# Substitutions in a nanobody against an isochorismatase-like domain-containing protein

Target, an isochorismatase-like domain-containing protein: MHQSYIPTEALDRVAWMRGGHHKIIVNPARTAHIVVDLQVGFMGEGALLEIPIARGIVENVNRVSRALRSAEGTIAYVQYKFDPDEPHHWGSHYDRMTPDAVERIRAAFTVDAEQHALWPGLDIQPEDLIVPKTRWSAFIPGTCDLGSLLKARGIDTLVVTGTTTNCCCESTMRDAMQMGYHVLFVQDGNATRGDAVHNASLANMLLFGDVVTADEAISRIEAGQHSEAA

Starting nanobody, numbered sequentially along the chain: EVQLVESGGGLVQPGGSLRLSCTTSTSDITKYRFGWYRQAPGKQRELVASIYGEFLTAYADSMKGRFTISRDNARNTVFLEMNNLTTEDTAVYYCNALRQGEDGRISNYWGQGTQVTVSS

Backbone model:
């Protein structure tokens, strides 16, 4: 796991607006745990886009999933795939890559490729959603069904874990908040290459929701589960 | 549709061993993530071990070193070897097969389970 640290300057930027009173309240029945791109291609030893430290977050991801599932919340595993046929060509990304890099990503993240598979250590249950996406954010129109699936379930609150902290996870949280979701970002349930990049992303996420530990996320889920007025 | 049939459960004394088998109807066994899960009375179902491809395995922390998942592609069978069993290993054990197809469709199949009882 990362050695997490949020600089005091980042905390001070939000302190005057919130005053410490506006922590996100979790109603588990309206909450989804979004597990972003925990796939062999990011997690496996020797994988194309390996993040070695990400193997250390899996138990925290599973703990959050189990707590929320116990409280009748929703679990969604978001799974990146390469799809050159999507209705909106992604030239702003692919035009900046060498043909070799594009081919290696295509080969690794085509469906049924070994590296595309969800990480074997994930505690996936029959009621859980598995949602493919082709962009970094899970909320880009025409590229992922996550938004419609969450709306159909009356979800208004997200807990975000996965890889990478600063790319797919951050992008997803930024979009989710601007779409009206309350978002908890789990600092010891997200991973990227290097603590400095991870911590910069945590500082950014303060503007978009709550940055919490897995223990704090679970505590809020359990508190909401015991609320009979909800 | 893939069918999964578990076998090899039963009654065993503490410290004993069992080998569970999951026979699958698919000949395309390498394209699935197979998992062994268990559900003890009054508890949530939990992942015990999983295997994808030839050598990608994972284990729940509490089972590490005691349990081994393996696969026999020629027999379309996934195994769970369980050693040094304790009464806390008493549960129904389920086999799971998971795959995203080329069309994006998710296939998530479960067996009916096999009982493992560790007592006396």
């Amino acid at each position: 796991m990362h050695q997490s640290y949020i600089p005091t300057e980042a905390l001070d930027r939000v302190a005057w607006m919130r005053g410490g009173h506006h922590k996100i309240i979790v109603n588990p029945a309206r909450t989804a745990h979004i597990v972003v791109d925990l796939q062999v291609g990011f997690m496996g030893e020797g994988a194309l886009l390996e993040i070695p430290i990400a193997r250390g977050i899996v138990e925290n991801v599973n703990r959050v999933s189990r707590a929320l599932r116990s409280a009748e919340g929703t679990i969604a595993y978001v799974q990146y795939k390469f799809d050159p046929d999507e209705p909106h060509h992604w030239g702003s990304h692919y035009d900046r890559m060498t043909p070799d890099a594009v081919e290696r990503i295509r080969a690794a993240f085509t469906v049924d490729a070994e590296q595309h598979a969800l990480w074997p250590g994930l505690d996936i249950q029959p009621e859980d959603l598995i949602v493919p996406k082709t962009r970094w954010s899970a909320f880009i129109p025409g590229t992922c069904d996550l938004g419609s699936l969450l709306k159909a379930r009356g979800i208004d609150t997200l807990v975000v874990t996965g890889t990478t902290t600063n790319c797919c996870c951050e992008s997803t949280m930024r979009d989710a908040m601007q779409m009206g979701y309350h978002v908890l970002f789990v600092q010891d349930g997200n991973a990227t290459r290097g603590d400095a990049v991870h911590n910069a992303s945590l500082a950014n996420m303060l503007l978009f929701g709550d940055v919490v530990t897995a223990d704090e996320a679970i505590s809020r889920i359990e508190a909401g589960q015991h609320s009979e007025a909800a | 549709e893939v069918q999964l049939v578990e076998s090899g459960g039963g009654l065993v004394q503490p410290g004993g061993s069992l080998r569970l088998s999951c026979t699958t109807s698919t000949s395309d066994i390498t394209k699935y993530r197979f998992g062994w899960y268990r559900q003890a009375p009054g508890k949530q179902r939990e992942l015990v071990a999983s295997i994808y491809g030839e050598f990608l395995t994972a284990y729940a922390d509490s089972m590490k070193g005691r349990f081994t998942i393996s696969r026999d592609n020629a027999r379309n069978t996934v195994f769970l070897e369980m050693n040094n069993l304790t009464t806390e290993d008493t549960a129904v054990y389920y086999c799971n097969a998971l795959r995203q197809g080329e069309d994006g469709r998710i296939s998530n199949y479960w067996g009916q389970g096999t009982q493992v009882t560790v007592s006396s």

All structures and binding effects described here came from computation, not measurement.

Variant 1. Together, Leu98→Gly and Gly101→Ala in CDR3 were predicted to compromise affinity severely relative to the starting design, which remained the reference. Leu98 had rested against target Ile130, whereas Gly101 only grazed target Val111. The variant could not be placed reliably on the target. Lost hydrophobic packing or a loosened loop may have been responsible, but the substitutions were not tested separately.

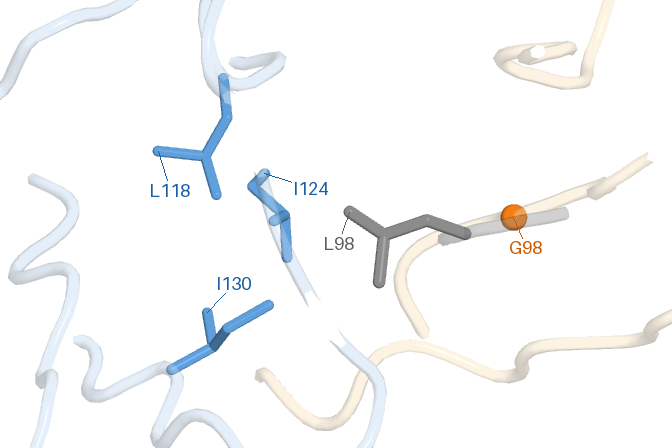
Leu98→Gly near target Leu118, Ile124 and Ile130, with the old side chain in gray, the new residue in orange and target residues in blue. In every panel, a dashed line is a polar contact in that particular model; only those that persist from model to model count as bonds in the text.

Variant 2. As a result of Asn108→Phe in CDR3, predicted affinity increased greatly, and this variant became the reference. Asn108 had hardly reached target Gln125 and Pro126, while the phenyl ring packed against both and against Ile124. A large nonpolar face probably covered this loop better than a small amide. Elsewhere, binder Gln100 gained a hydrogen bond to target Gln79, while framework Tyr37 and Arg45 gave up packing on the loop.

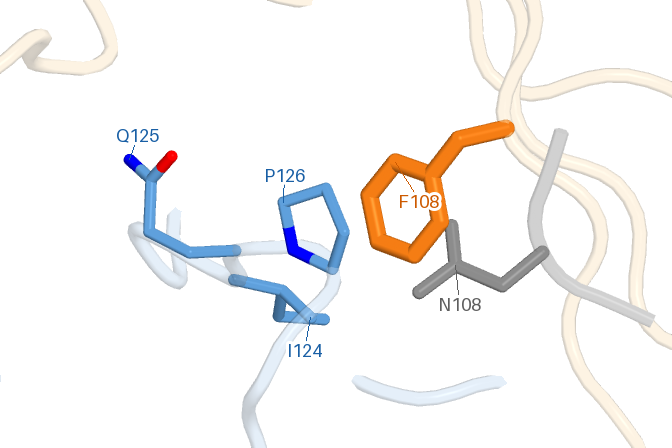
Asn108→Phe with target Ile124, Gln125 and Pro126.

Variant 3. With Ser50→Asn in CDR2 and Gly104→Glu in CDR3, binding was expected to decrease relative to the reference, and neither was kept. Asn50 preserved the serine's hydrogen bond to the backbone of target Pro120. Glu104 added a salt bridge to target Lys81 and packing on Pro132. However, binder Arg33 lost its hydrogen bonds to the target backbone at Pro120 and Leu122, which may have outweighed these gains.

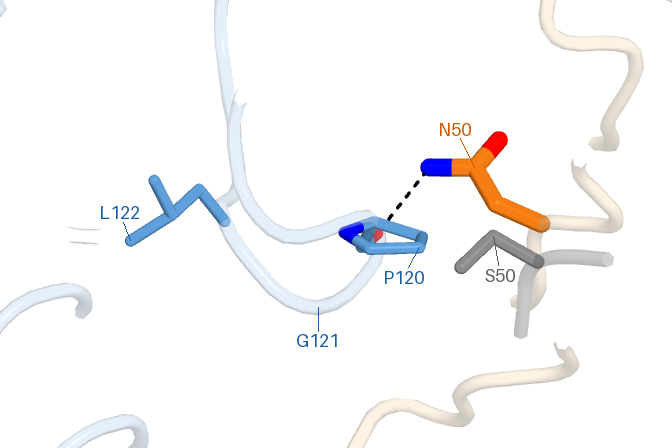
Ser50→Asn with target Pro120, Gly121 and Leu122.

Variant 4. The Glu54→Ser substitution in CDR2 left predicted affinity about the same, so the reference was unchanged. Glu54 had made no consistent contact, whereas serine formed a hydrogen bond to target Glu114. That bond may have done little more than replace bonds to water.

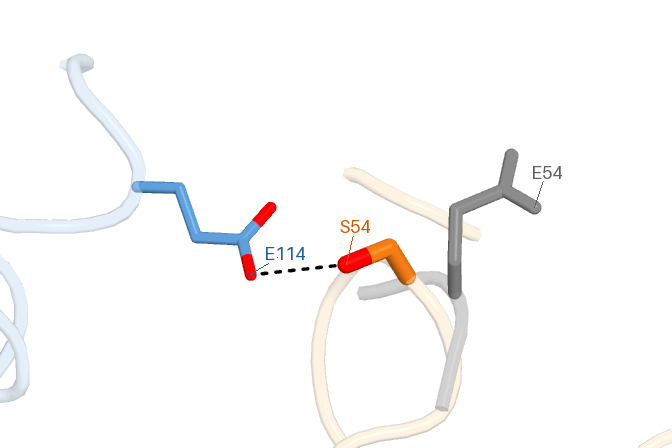
Glu54→Ser with target Glu114.

Variant 5. As a result of Phe108→Glu, predicted affinity decreased sharply, and phenylalanine was retained. The ring had covered target Ile124, Gln125 and Pro126, and with glutamate no dependable binding geometry emerged. A carboxylate is costly to strip of water and probably suited this uncharged patch poorly.

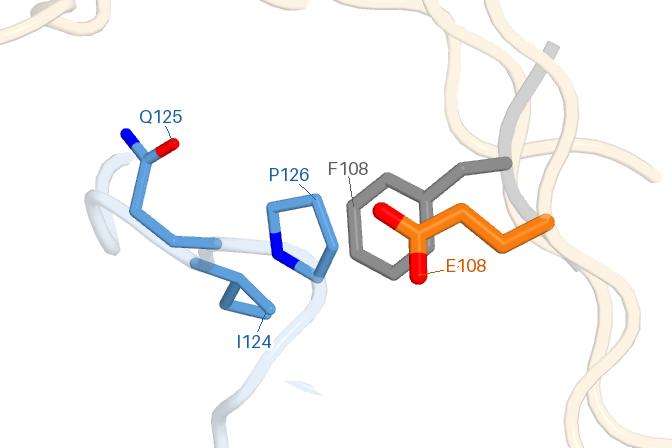
Phe108→Glu with target Ile124, Gln125 and Pro126.

Variant 6. Once Gly101→Arg was combined with Phe108→Glu, binding was expected to fall far below that of the reference, and the pair was discarded. Gly101 had only brushed target Val111, and the new complex was too uncertain to assign contacts. Glu108 alone had been enough for a large predicted loss, and the arginine did not rescue it.

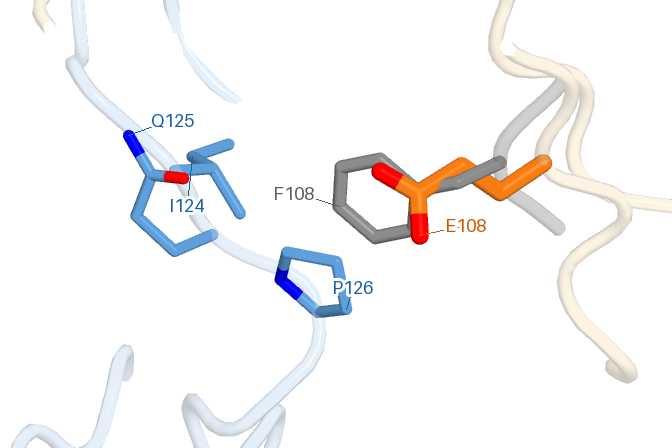
Phe108→Glu, with the variant laid onto the earlier design's pose, beside target Ile124, Gln125 and Pro126.

Variant 7. The Arg33→Ser substitution in CDR1 strongly compromised modelled affinity and was not adopted. Arginine had packed against target Pro120 and hydrogen-bonded to the backbone of Pro120 and Leu122. Serine made only marginal contact with the proline, suggesting that this loop called for a long hydrogen-bond donor able to reach its carbonyls.

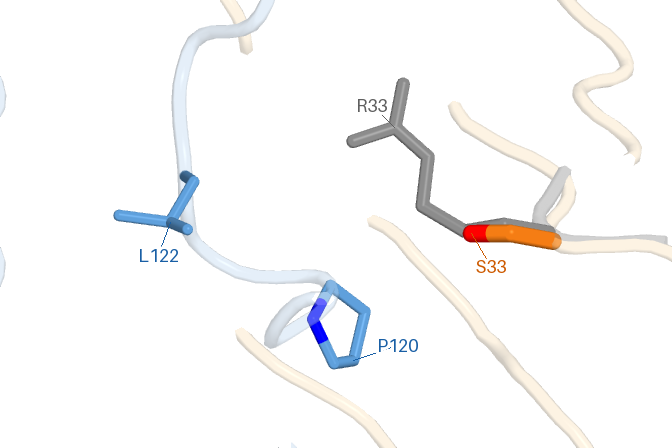
Arg33→Ser with target Pro120 and Leu122.

Variant 8. As a result of Glu102→Gly and Gly104→Tyr in CDR3, predicted affinity increased, and both entered the reference. Position 102 only skimmed target Val111 before and after. Gly104 had scarcely met target Ile130, but tyrosine packed against target Gln79, Lys81, Val111, His116 and Pro132 and hydrogen-bonded to His116. Its ring and hydroxyl plausibly suited this partly polar surface, although removing the acid at 102 may also have contributed.

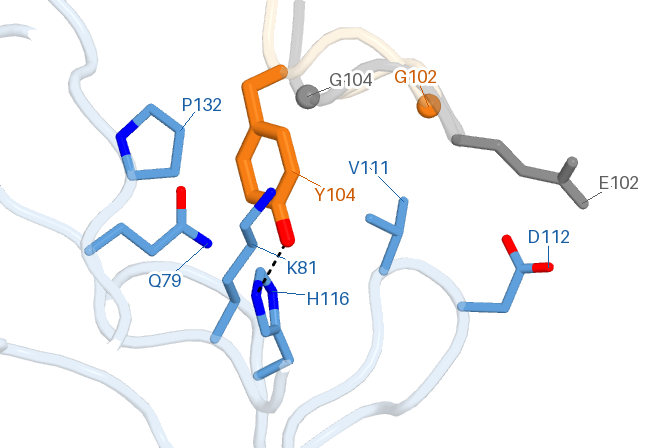
Gly104→Tyr and Glu102→Gly with target Gln79, Lys81, Val111, Asp112, His116 and Pro132.

Variant 9. With Tyr104→Arg, binding was expected to weaken relative to the reference, which kept its tyrosine. Arginine still touched target Pro132 and formed a salt bridge with Asp145, but it lost the tyrosine's other contacts, including the hydrogen bond to His116. The charge pair apparently could not replace broad aromatic packing.

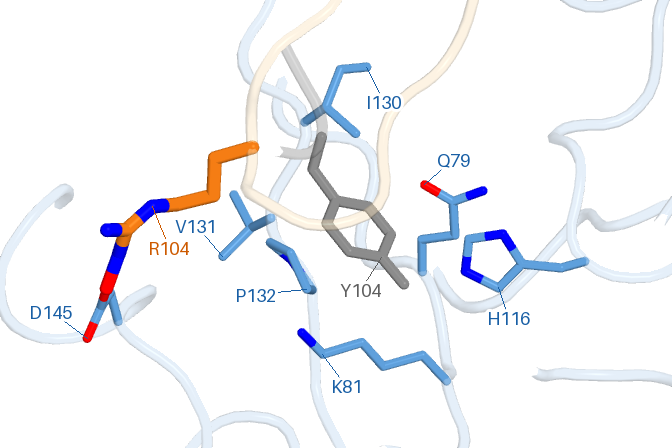
Tyr104→Arg with target Gln79, Lys81, His116, Pro132 and Asp145.

Variant 10. The Glu54→Ser and Ile106→Leu substitutions together were predicted to spare affinity, and the reference stood. Ser54 hydrogen-bonded to target Glu114 through its backbone and side chain. In CDR3, Leu106 lay against target Ile130 as isoleucine had, suggesting that either aliphatic shape could serve there.

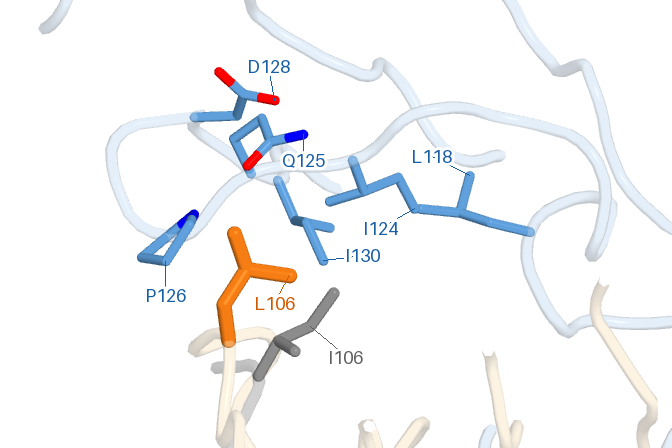
Ile106→Leu with target Leu118, Ile124, Pro126 and Ile130.

Variant 11. As a result of Glu54→Ser and Leu56→Ile in CDR2, computed affinity rose, and both were carried forward. Ser54 again bonded to target Glu114. Ile56 kept the leucine's packing on target Val40, Trp119 and Pro120 and extended it to Glu114, while binder Ala58 gained contact with target Trp119. Framework Tyr37 and Gln44 moved their hydrogen bonds from the target backbone to Asp123 and Ser70, respectively. Because Ser54 had made little difference earlier, the gain probably involved Ile56, alone or together with the serine.

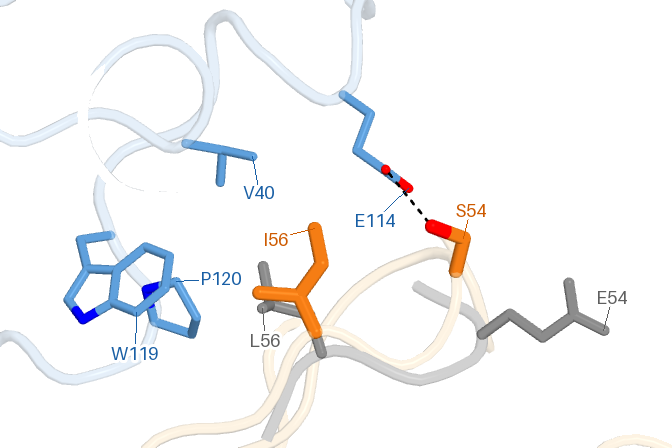
Leu56→Ile and Glu54→Ser with target Val40, Glu114, Trp119 and Pro120.

Variant 12. Once Tyr104→Val was introduced, binding was expected to decrease relative to the reference, and the variant was set aside. Tyrosine had spanned the target surface around His116, Ile130 and Pro132, whereas valine made no lasting contact. Binder Gln100 also lost its hydrogen bond to target Gln79. Valine was presumably too short, and new bonds from framework Arg45 to target Gln125 did not appear to compensate.

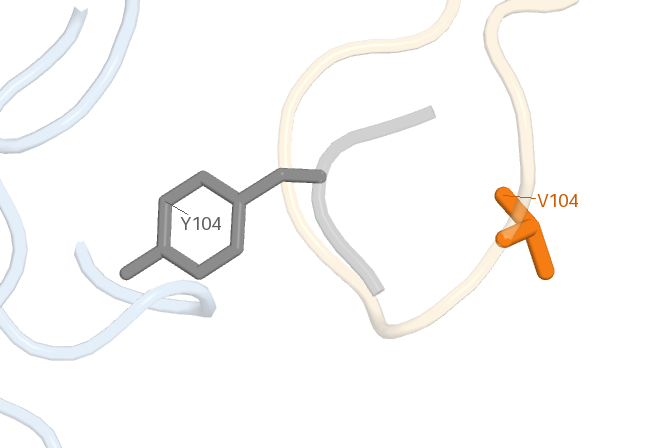
Tyr104→Val, with the old binder laid onto the new pose and no target residue close enough to be drawn.

Variant 13. The Ile56→Val substitution had little effect on predicted affinity, and isoleucine stayed in the reference. Valine kept the same contacts with target Val40, Glu114, Trp119 and Pro120. Both side chains branch at the β-carbon, so shape near the backbone may have mattered more than length.

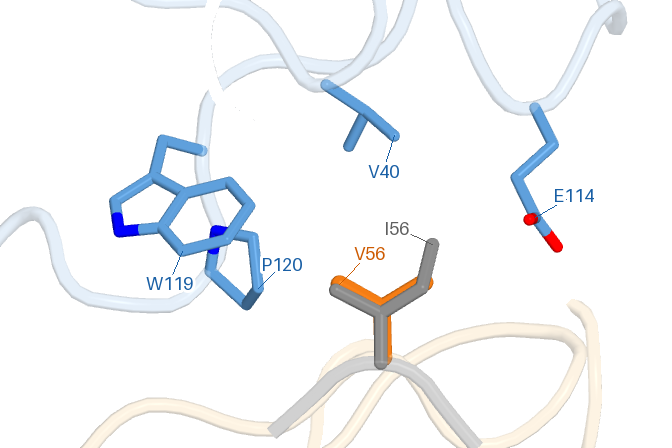
Ile56→Val with target Val40, Glu114, Trp119 and Pro120.

Variant 14. As a result of Ile29→Phe in CDR1 and Ile56→Leu, modelled affinity decreased, and neither was retained. Position 29 had no stable target contact with either side chain. Leu56 lost the packing on target Glu114, and binder Ala58 no longer rested on target Trp119. This fitted a preference for β-branching at 56, although an indirect effect of Phe29 could not be excluded.

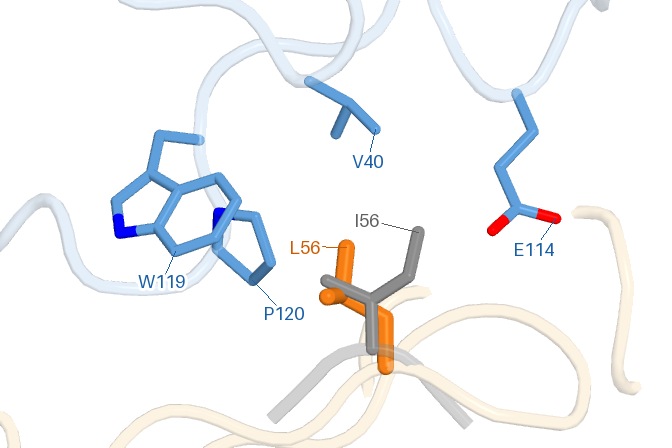
Ile56→Leu with target Val40, Glu114, Trp119 and Pro120.

Variant 15. With Ser54→Gly and Phe108→Asn, binding was expected to drop steeply, and the reference was kept. Gly54 lacked the hydrogen bonds to target Glu114, and Asn108 only grazed target Gln125 and Pro126, where the ring had packed. The earlier sensitivity of position 108 pointed to the ring as the likelier cause, but the glycine's share was not isolated.

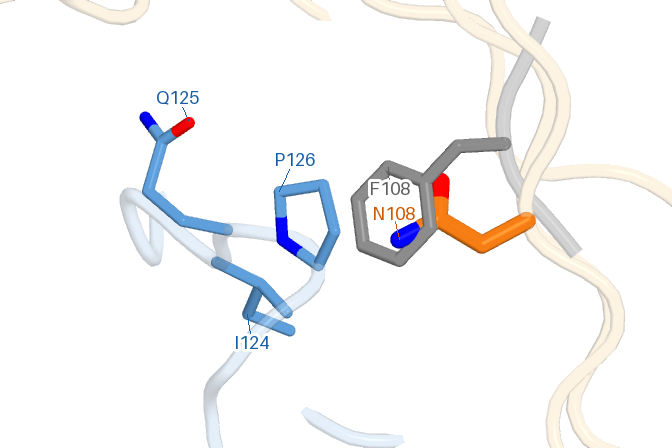
Phe108→Asn with target Ile124, Gln125 and Pro126.

The best design overall was variant 11, which carried Glu54→Ser, Leu56→Ile, Glu102→Gly, Gly104→Tyr and Asn108→Phe. It was predicted to bind far better than the starting nanobody, and its interface was modelled with confidence.

Final sequence: EVQLVESGGGLVQPGGSLRLSCTTSTSDITKYRFGWYRQAPGKQRELVASIYGSFITAYADSMKGRFTISRDNARNTVFLEMNNLTTEDTAVYYCNALRQGGDYRISFYWGQGTQVTVSS

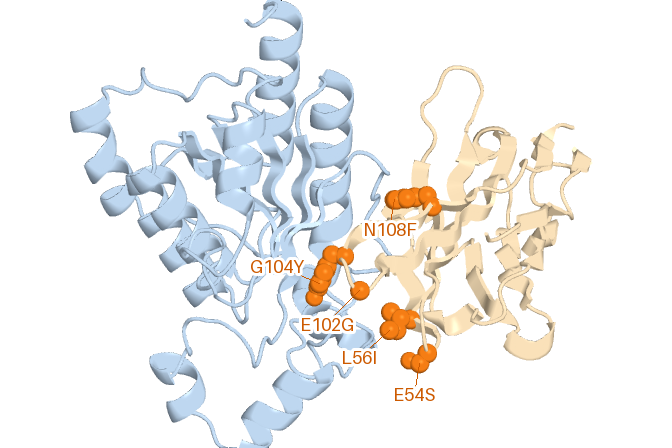
The whole final complex, with the target in pale blue, the binder in pale orange and side chains that differ from the start as orange spheres.

Against this target, the predictions favored aromatic side chains in CDR3: phenylalanine at 108 over target Ile124 to Pro126, and tyrosine at 104 to pack broadly and bond to target His116. They also favored arginine at binder position 33, reaching the target backbone at Pro120 and Leu122. Position 56 did best with a β-branched isoleucine or valine against target Val40, Glu114, Trp119 and Pro120, while 106 accepted isoleucine or leucine against target Ile130. Serine at 54 paired with target Glu114 but offered little alone.

The predictions disfavored a short side chain at 33, asparagine or glutamate at 108, and arginine or valine in place of Tyr104. The paired changes that removed binder Leu98 or Ser50 also fared poorly, and new salt bridges did not improve predicted binding when existing packing or backbone hydrogen bonds were lost.